Interviewer: What surface does this nanobody cover on rat fibroblast growth factor 1?

Designer: A patch of strands bearing aromatic and leucine side chains, bordered by loops carrying lysines and arginines. All structures and binding outcomes here are computed, not measured.

Interviewer: The target sequence is: FNLPLGNYKKPKLLYCSNGGHFLRILPDGTVDGTRDRSDQHIQLQLSAESAGEVYIKGTETGQYLAMDTEGLLYGSQTPNEECLFLERLEENHYNTYTSKKHAEKNWFVGLKKNGSCKRGPRTHYGQKAILFLPLPVSSD

The starting nanobody is: QLQLVESGGGLVQAGGSLRLSCTASGSSNLMGWFRQGPGKEREFVAYIIVIDGGTYYADSVKGRFTISRDNAKNTLYLQMNSLKSEDTAVYYCAADSVDSDEGYVWGKGTRVTVSS

The two are predicted to dock like this:
């Protein structure tokens, strides 16, 4: 399930296994996690640029998830090359997202157990912090 | 370490009902059911968020299956109604562990067979 037939049609929540937080892009461009399922900044539209490559956009503010040259996650008002992530379905049915711009460094999107961002250089395969589950925004 | 033990599988006629249980030995933030039918890959069935009870279902089971949890017994349930032959599978309980670096922890599974 990591290569959609077409784009993701509906917004998703990205549930992080580490601490049980939903990925959030705040209006000031801060990226963190919250456990509040009613938060308006956790609704994300994933769209494929090509097979396995996605943009992740907050639907409330229109900001794109991005990773800078130091591995810090931020929200960008316009899509740029720091906004592309490689989406992979892992064997445990979670997804991981790695920065395409920094692909040789293997920097993952990650959240610490307290809900703050984990910087790319401190991420690696095997950590719970990098495991995300796309969930529907509401049950159909 | 979190351990999950499923029970309640069996043989049931199409149109019938069955209730699966999963007892957990530890804390988790999200619990769920997956299933693997003959010759198929393991697929998502349902999730429940432990803290607030929010539920999510695969399209193939919506309206027929109900996931629920008993906090006092630390036990997850899957009520399966209006069973169809395509529901035949080994059903796995899964949960994320609060303090483990692993993803989901899996039970050993319980077999459900739906006969015509």
């Amino acid at each position: 399930f990591n290569l959609p037939l077409g784009n993701y049609k509906k917004p998703k929540l990205l549930y992080c296994s580490n601490g049980g937080h939903f990925l959030r892009i705040l209006p000031d461009g801060t990226v963190d996690g919250t456990r509040d399922r009613s938060d308006q900044h956790i609704q994300l539209q994933l769209s494929a640029e090509s097979a396995g490559e996605v943009y992740i956009k907050g639907t409330e503010t229109g900001q794109y998830l991005a990773m800078d040259t130091e591995g810090l996650l931020y929200g960008s008002q316009t899509p740029n090359e720091e906004c592309l992530f490689l989406e992979r379905l892992e064997e445990n049915h979670y997804n991981t997202y790695t920065s395409k711009k920094h692909a040789e460094k293997n920097w993952f999107v990650g959240l610490k157990k307290n809900g703050s961002c984990k910087r790319g250089p401190r991420t690696h395969y095997g950590q719970k912090a990098i495991l995300f589950l796309p969930l529907p925004v509401s049950s159909d | 370490q979190l351990q999950l033990v499923e029970s309640g599988g069996g043989l049931v006629q199409a149109g019938g009902s069955l209730r699966l249980s999963c007892t957990a030995s530890g804390s988790s933030n999200l619990m769920g059911w997956f299933r693997q039918g003959p010759g198929k890959e393991r697929e998502f069935v349902a999730y429940i968020i432990v803290i607030d009870g929010g539920t999510y279902y695969a399209d193939s089971v919506k309206g027929r299956f109900t996931i629920s949890r008993d906090n006092a017994k630390n036990t997850l349930y899957l009520q399966m109604n209006s069973l169809k032959s395509e529901d035949t599978a080994v059903y796995y309980c899964a949960a994320d562990s609060v303090d483990s670096d692993e993803g989901y922890v899996w039970g050993k599974g319980t077999r459900v067979t739906v006969s015509s």

Numbering runs sequentially along each chain, without an antibody scheme. How does the binder mutant with Leu30→Met and Tyr47→Ile compare with the start?

Designer: It is predicted to bind about as well, so the start remains the working design. Leu30 rests against the target's Tyr15 and Leu135, while methionine keeps only Tyr15. Tyr47 covers target Leu133 and Leu135, while the smaller isoleucine keeps only Leu135. New contacts elsewhere, including binder Phe44 against Leu135, may compensate.

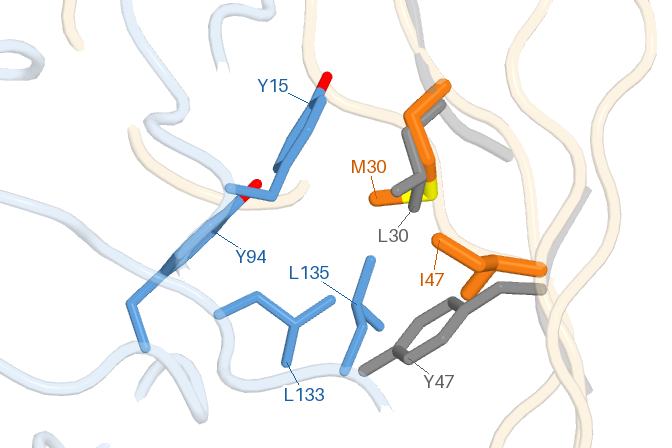
Leu30→Met and Tyr47→Ile, with old side chains gray, new ones orange, and target Tyr15, Tyr94, Leu133 and Leu135 blue. Each close-up shows one of several predicted models, with close polar atoms joined by dashes; the discussion ignores those that don't recur across predictions.

Interviewer: Would a colleague be justified in expecting weaker binding from Gly54→Asp with Gly103→Ser?

Designer: Yes, predicted binding is far weaker. Gly54 grazes target Arg37, and Gly103 grazes target Ser17, Asn92 and Leu131. The mutant cannot be placed reliably, so its contacts offer no explanation, though either position may need glycine's small size or flexibility.

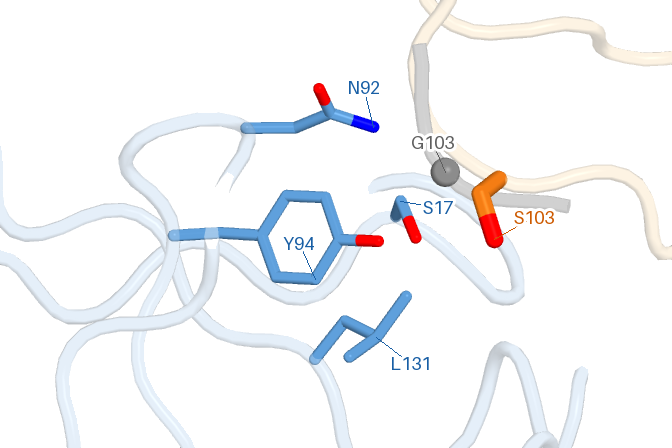
Gly103→Ser, with target Ser17, Asn92, Tyr94 and Leu131.

Interviewer: Is the Val98→Thr mutant worse at binding than the working design?

Designer: No, they are comparable in the prediction, and valine stays. In the binder's third variable loop, valine brushes target Lys128. Threonine, similar in size but polar, brushes Lys113 too, without settling against either.

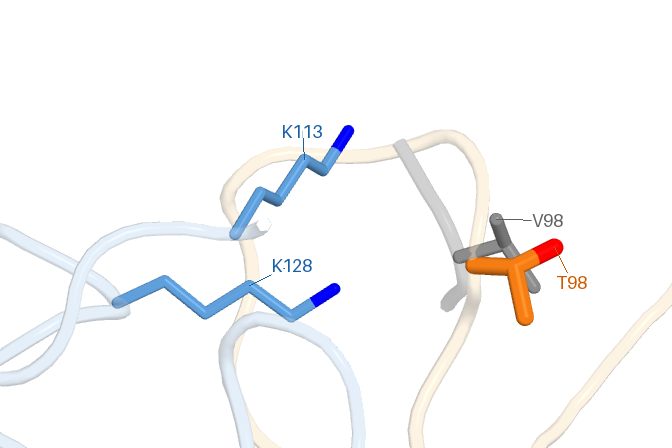
Val98→Thr, with target Lys113 and Lys128.

Interviewer: Tell me what Tyr47→Lys with Asp96→Asn does to affinity.

Designer: It lowers predicted affinity sharply. Tyr47 lies on target Leu133 and Leu135, and Asp96 hydrogen-bonds to target Tyr15. The mutant has no dependable binding position. Putting a charge beside leucines could be costly, as could removing an acid near a basic surface, but the effects cannot be separated.

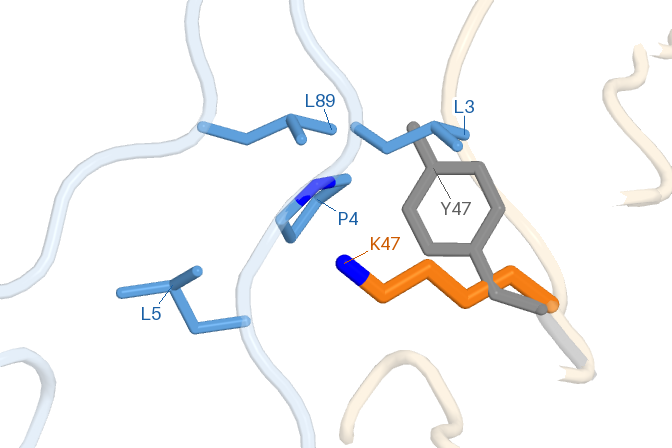
Tyr47→Lys, with the old binder laid onto the new pose, and target Leu3, Pro4, Leu5 and Leu89.

Interviewer: Describe how the mutant with Asp99→Ser and Tyr104→Phe binds.

Designer: Much as the working design does, according to the prediction, so neither substitution is kept. Position 99 has no lasting target contact with either side chain. Tyr104 leans on target Tyr94, and phenylalanine also reaches Leu133, without a net benefit here.

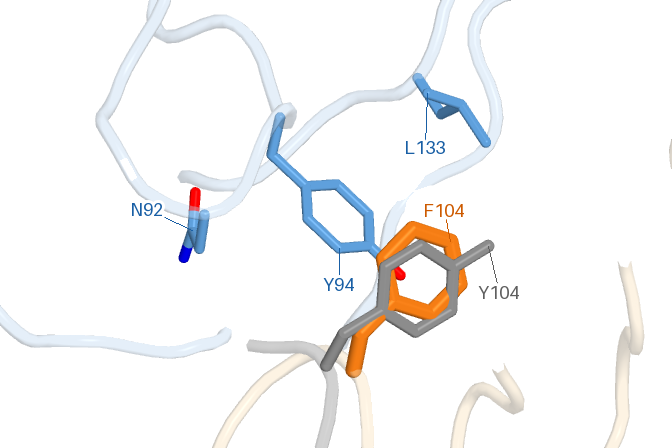
Tyr104→Phe, with target Asn92, Tyr94 and Leu133.

Interviewer: Suppose my colleague thinks Ile51→Arg with Glu102→Pro weakens binding. Do you agree?

Designer: No, modelled binding is slightly stronger, and both enter the working design. In the second variable loop, Ile51 has no stable partner, whereas arginine lies against target Arg35. Arginines can stack despite their like charges. Proline gives up Glu102's faint touch on target Lys128 but may stiffen its loop. Either substitution could account for the gain.

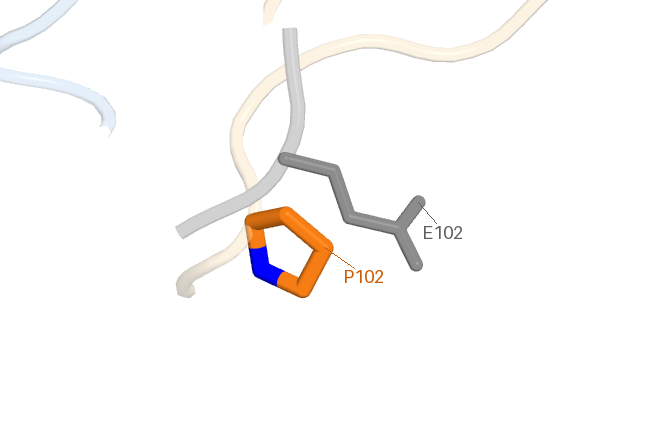
Glu102→Pro, with no target residue close enough to draw.

Interviewer: Does Asn29→Asp make binding worse?

Designer: No, it is predicted to be better, and it is carried forward. In the first variable loop, Asn29 sits against target Gly20, while aspartate hydrogen-bonds to target Tyr15, which loses its bond to binder Asp96. Binder Arg51 gains hydrogen bonds to the target backbone at Gly20 and Arg35, and binder Ile49 meets target Phe22. The benefit may come from this wider adjustment.

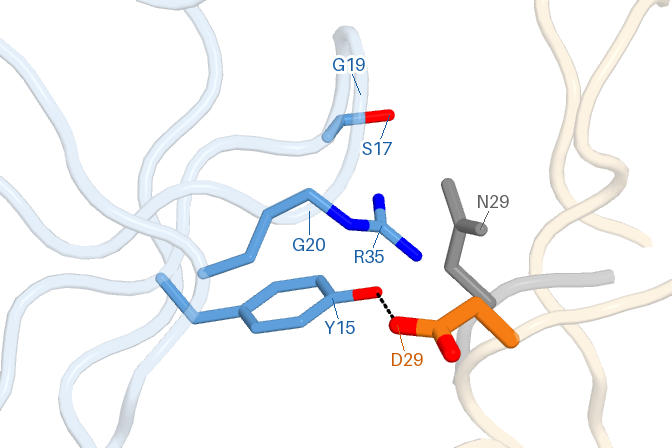
Asn29→Asp, with target Tyr15, Ser17, Gly19, Gly20 and Arg35.

Interviewer: What do Val98→Thr and Tyr104→Phe together do to affinity?

Designer: They raise predicted affinity greatly, and both join the working design. Threonine settles against target Lys113, which valine only skims. Without its hydroxyl, the ring at 104 trades target Asn92 for Tyr94 and Leu133, plausibly a better hydrophobic fit. Both substitutions appear in earlier mutants that make little difference, so the gain may depend on their pairing or on the changes adopted since.

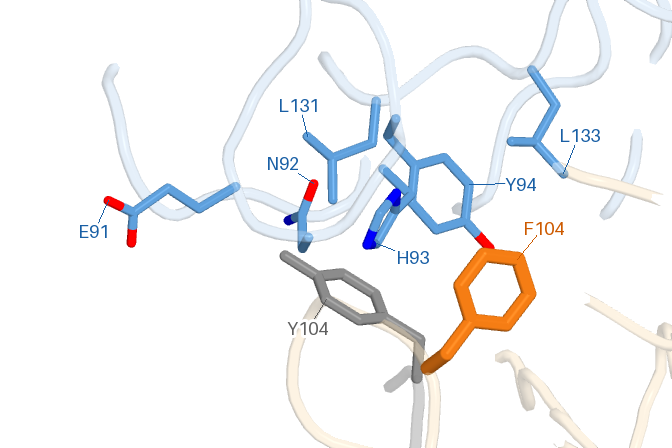
Tyr104→Phe, with target Asn92, His93, Tyr94, Leu131 and Leu133.

Interviewer: How does Asp29→Leu with Ile49→Leu compare with that working design?

Designer: It is expected to bind more weakly. Asp29 by now has only a light touch on target Tyr15, and leucine lies against Gly19 instead. Position 49 keeps target Tyr15 and Phe22 either way. Binder Arg51 loses its hydrogen bonds to the target backbone, which may explain the decline.

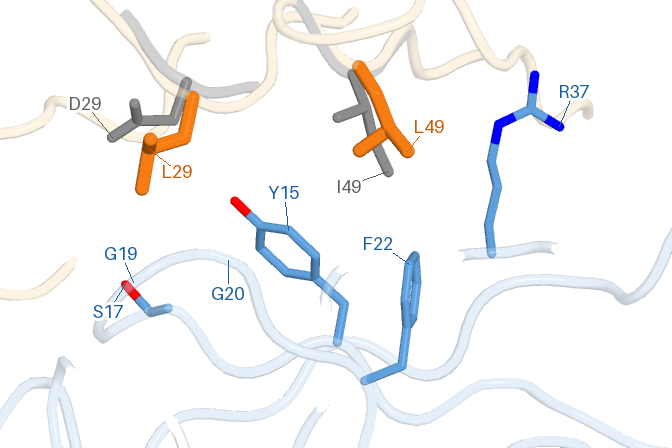
Asp29→Leu and Ile49→Leu, with target Tyr15, Gly19, Gly20 and Phe22.

Interviewer: Is my colleague's suspicion that Arg51→Tyr binds more poorly borne out?

Designer: Yes, computed binding is weaker. Tyrosine still touches target Arg35 and hydrogen-bonds to the backbone of Gly20, but lacks the bond to Arg35's backbone. Binder Ile49 also leaves target Phe22, and binder Phe104 leaves target Leu133. Arginine's flexible reach and multiple donors probably bridge these target loops better than a lone hydroxyl can.

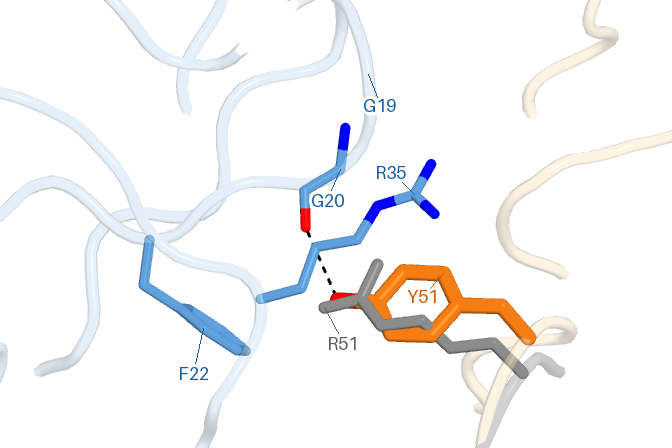
Arg51→Tyr, with target Gly19, Gly20, Phe22 and Arg35.

Interviewer: Is the mutant with Gly103→Ile and Phe104→Val a worse binder?

Designer: Yes, it is predicted to be worse. Isoleucine presses against target Lys128 and Leu131, where glycine makes only glancing contacts. Valine touches target Asn92 and Tyr94 but misses Leu133, as binder Leu30 now does too. Uncovering that leucine may outweigh the added packing.

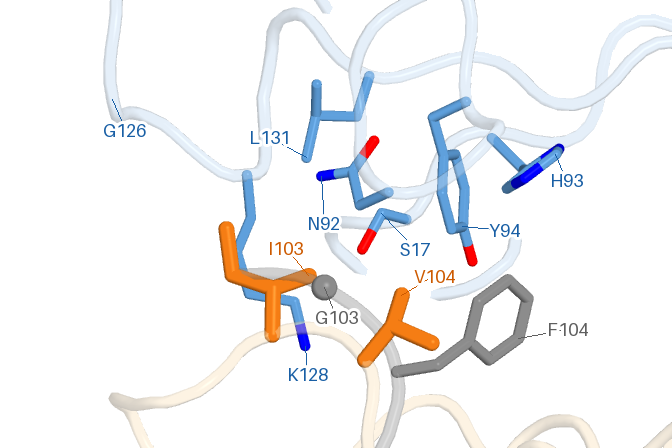
Gly103→Ile and Phe104→Val, with target Asn92, Tyr94, Lys128 and Leu131.

Interviewer: Tell me the effect on affinity of Arg51→Ile with Phe104→Gln.

Designer: Predicted affinity falls a long way. Isoleucine cannot make arginine's side-chain hydrogen bonds and scarcely reaches target Arg35. Glutamine keeps target Tyr94 and adds a backbone hydrogen bond with Asn92, but loses Leu133. The new polar contact apparently cannot cover the combined losses.

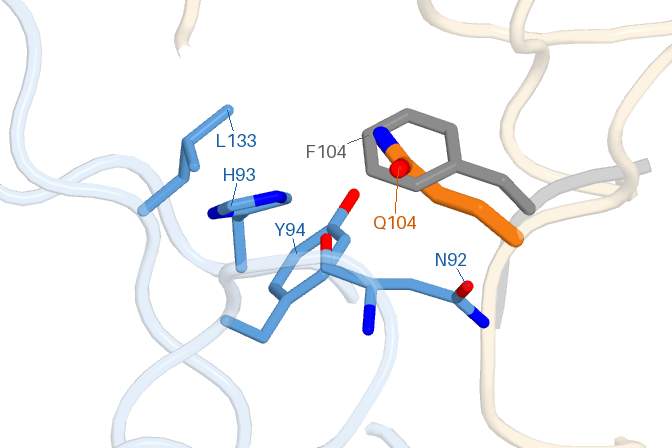
Phe104→Gln, with target Asn92, His93, Tyr94 and Leu133.

Interviewer: Describe binding with Arg51→Ile and Phe104→Leu.

Designer: It is predicted to be far weaker than the working design's. No trustworthy arrangement emerges, so there are no new contacts to interpret. With Arg51's hydrogen bonds and Phe104's ring both gone, a hydrophobic side chain at 104 seems insufficient.

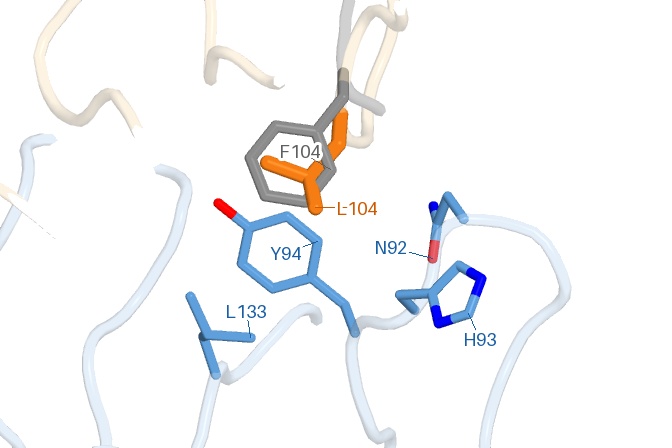
Phe104→Leu, with target Asn92, His93, Tyr94 and Leu133.

Interviewer: Would you side with a colleague who expects Gly103→Thr alone to weaken binding?

Designer: Yes, modelled binding is much weaker. Glycine skims target Asn92, Tyr94 and Leu131, while threonine sits firmly against Asn92. Meanwhile binder Leu30 loses target Leu133, and binder Phe44 loses target Pro136. A side chain here probably alters the loop's shape or how the binder sits.

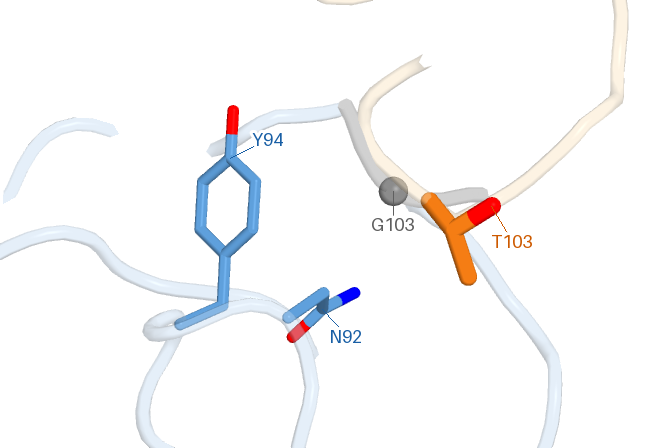
Gly103→Thr, with target Asn92 and Tyr94.

Interviewer: Is Leu30→Phe with Tyr47→Phe worse than the working design?

Designer: Yes, far worse in predicted binding. The larger Phe30 keeps target Tyr15 but exchanges Leu133 for Ser17 and Tyr94. Phe47 keeps target Leu133 and loses Leu135, and binder Arg51 loses its bond to target Gly20. Extra bulk at 30 or the missing hydroxyl at 47 could be responsible.

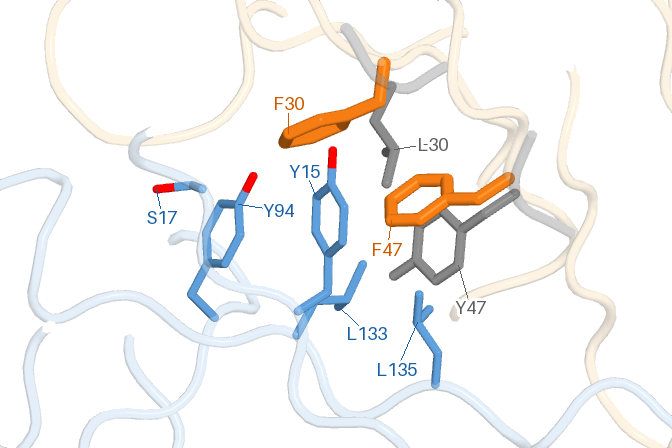
Leu30→Phe and Tyr47→Phe, with target Tyr15, Ser17, Tyr94, Leu133 and Leu135.

Interviewer: Which design comes out best overall?

Designer: The one carrying Asn29→Asp, Ile51→Arg, Val98→Thr, Glu102→Pro and Tyr104→Phe. It is predicted to bind far better than the start, with a confidently modelled interface.

Its sequence is: QLQLVESGGGLVQAGGSLRLSCTASGSSDLMGWFRQGPGKEREFVAYIIVRDGGTYYADSVKGRFTISRDNAKNTLYLQMNSLKSEDTAVYYCAADSTDSDPGFVWGKGTRVTVSS

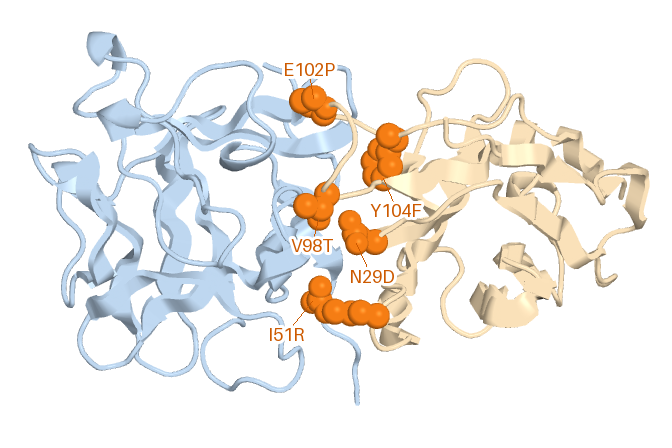
The final complex, with the target pale blue, the binder pale orange, and side chains that differ from the start as orange spheres.

Interviewer: What does this target want from a binder?

Designer: The predictions favor hydrophobic cover for its strands. Binder Leu30 and Ile49 share target Tyr15, binder Tyr47 and Tyr56 share target Leu135, and binder Phe104 spans target Tyr94 and Leu133. Binder Phe34 and Trp106 meet target His93.

Around that core, they favor polar partners. Binder Arg51 bonds to the target backbone at Gly20 and Arg35, while binder Asp52, Asp59, Asp96 and Asp99 pair with target Arg37, Lys10, Lys128 and Lys113, respectively. Binder Thr98 also rests on Lys113, and aspartate is preferred to asparagine at 29, perhaps indirectly.

The predictions argue most directly against replacing the binder's Gly103 or Arg51. Evidence from paired substitutions, which is less certain, also discourages a nonaromatic residue at 104, a bulky ring at 30 and a positive charge at 47.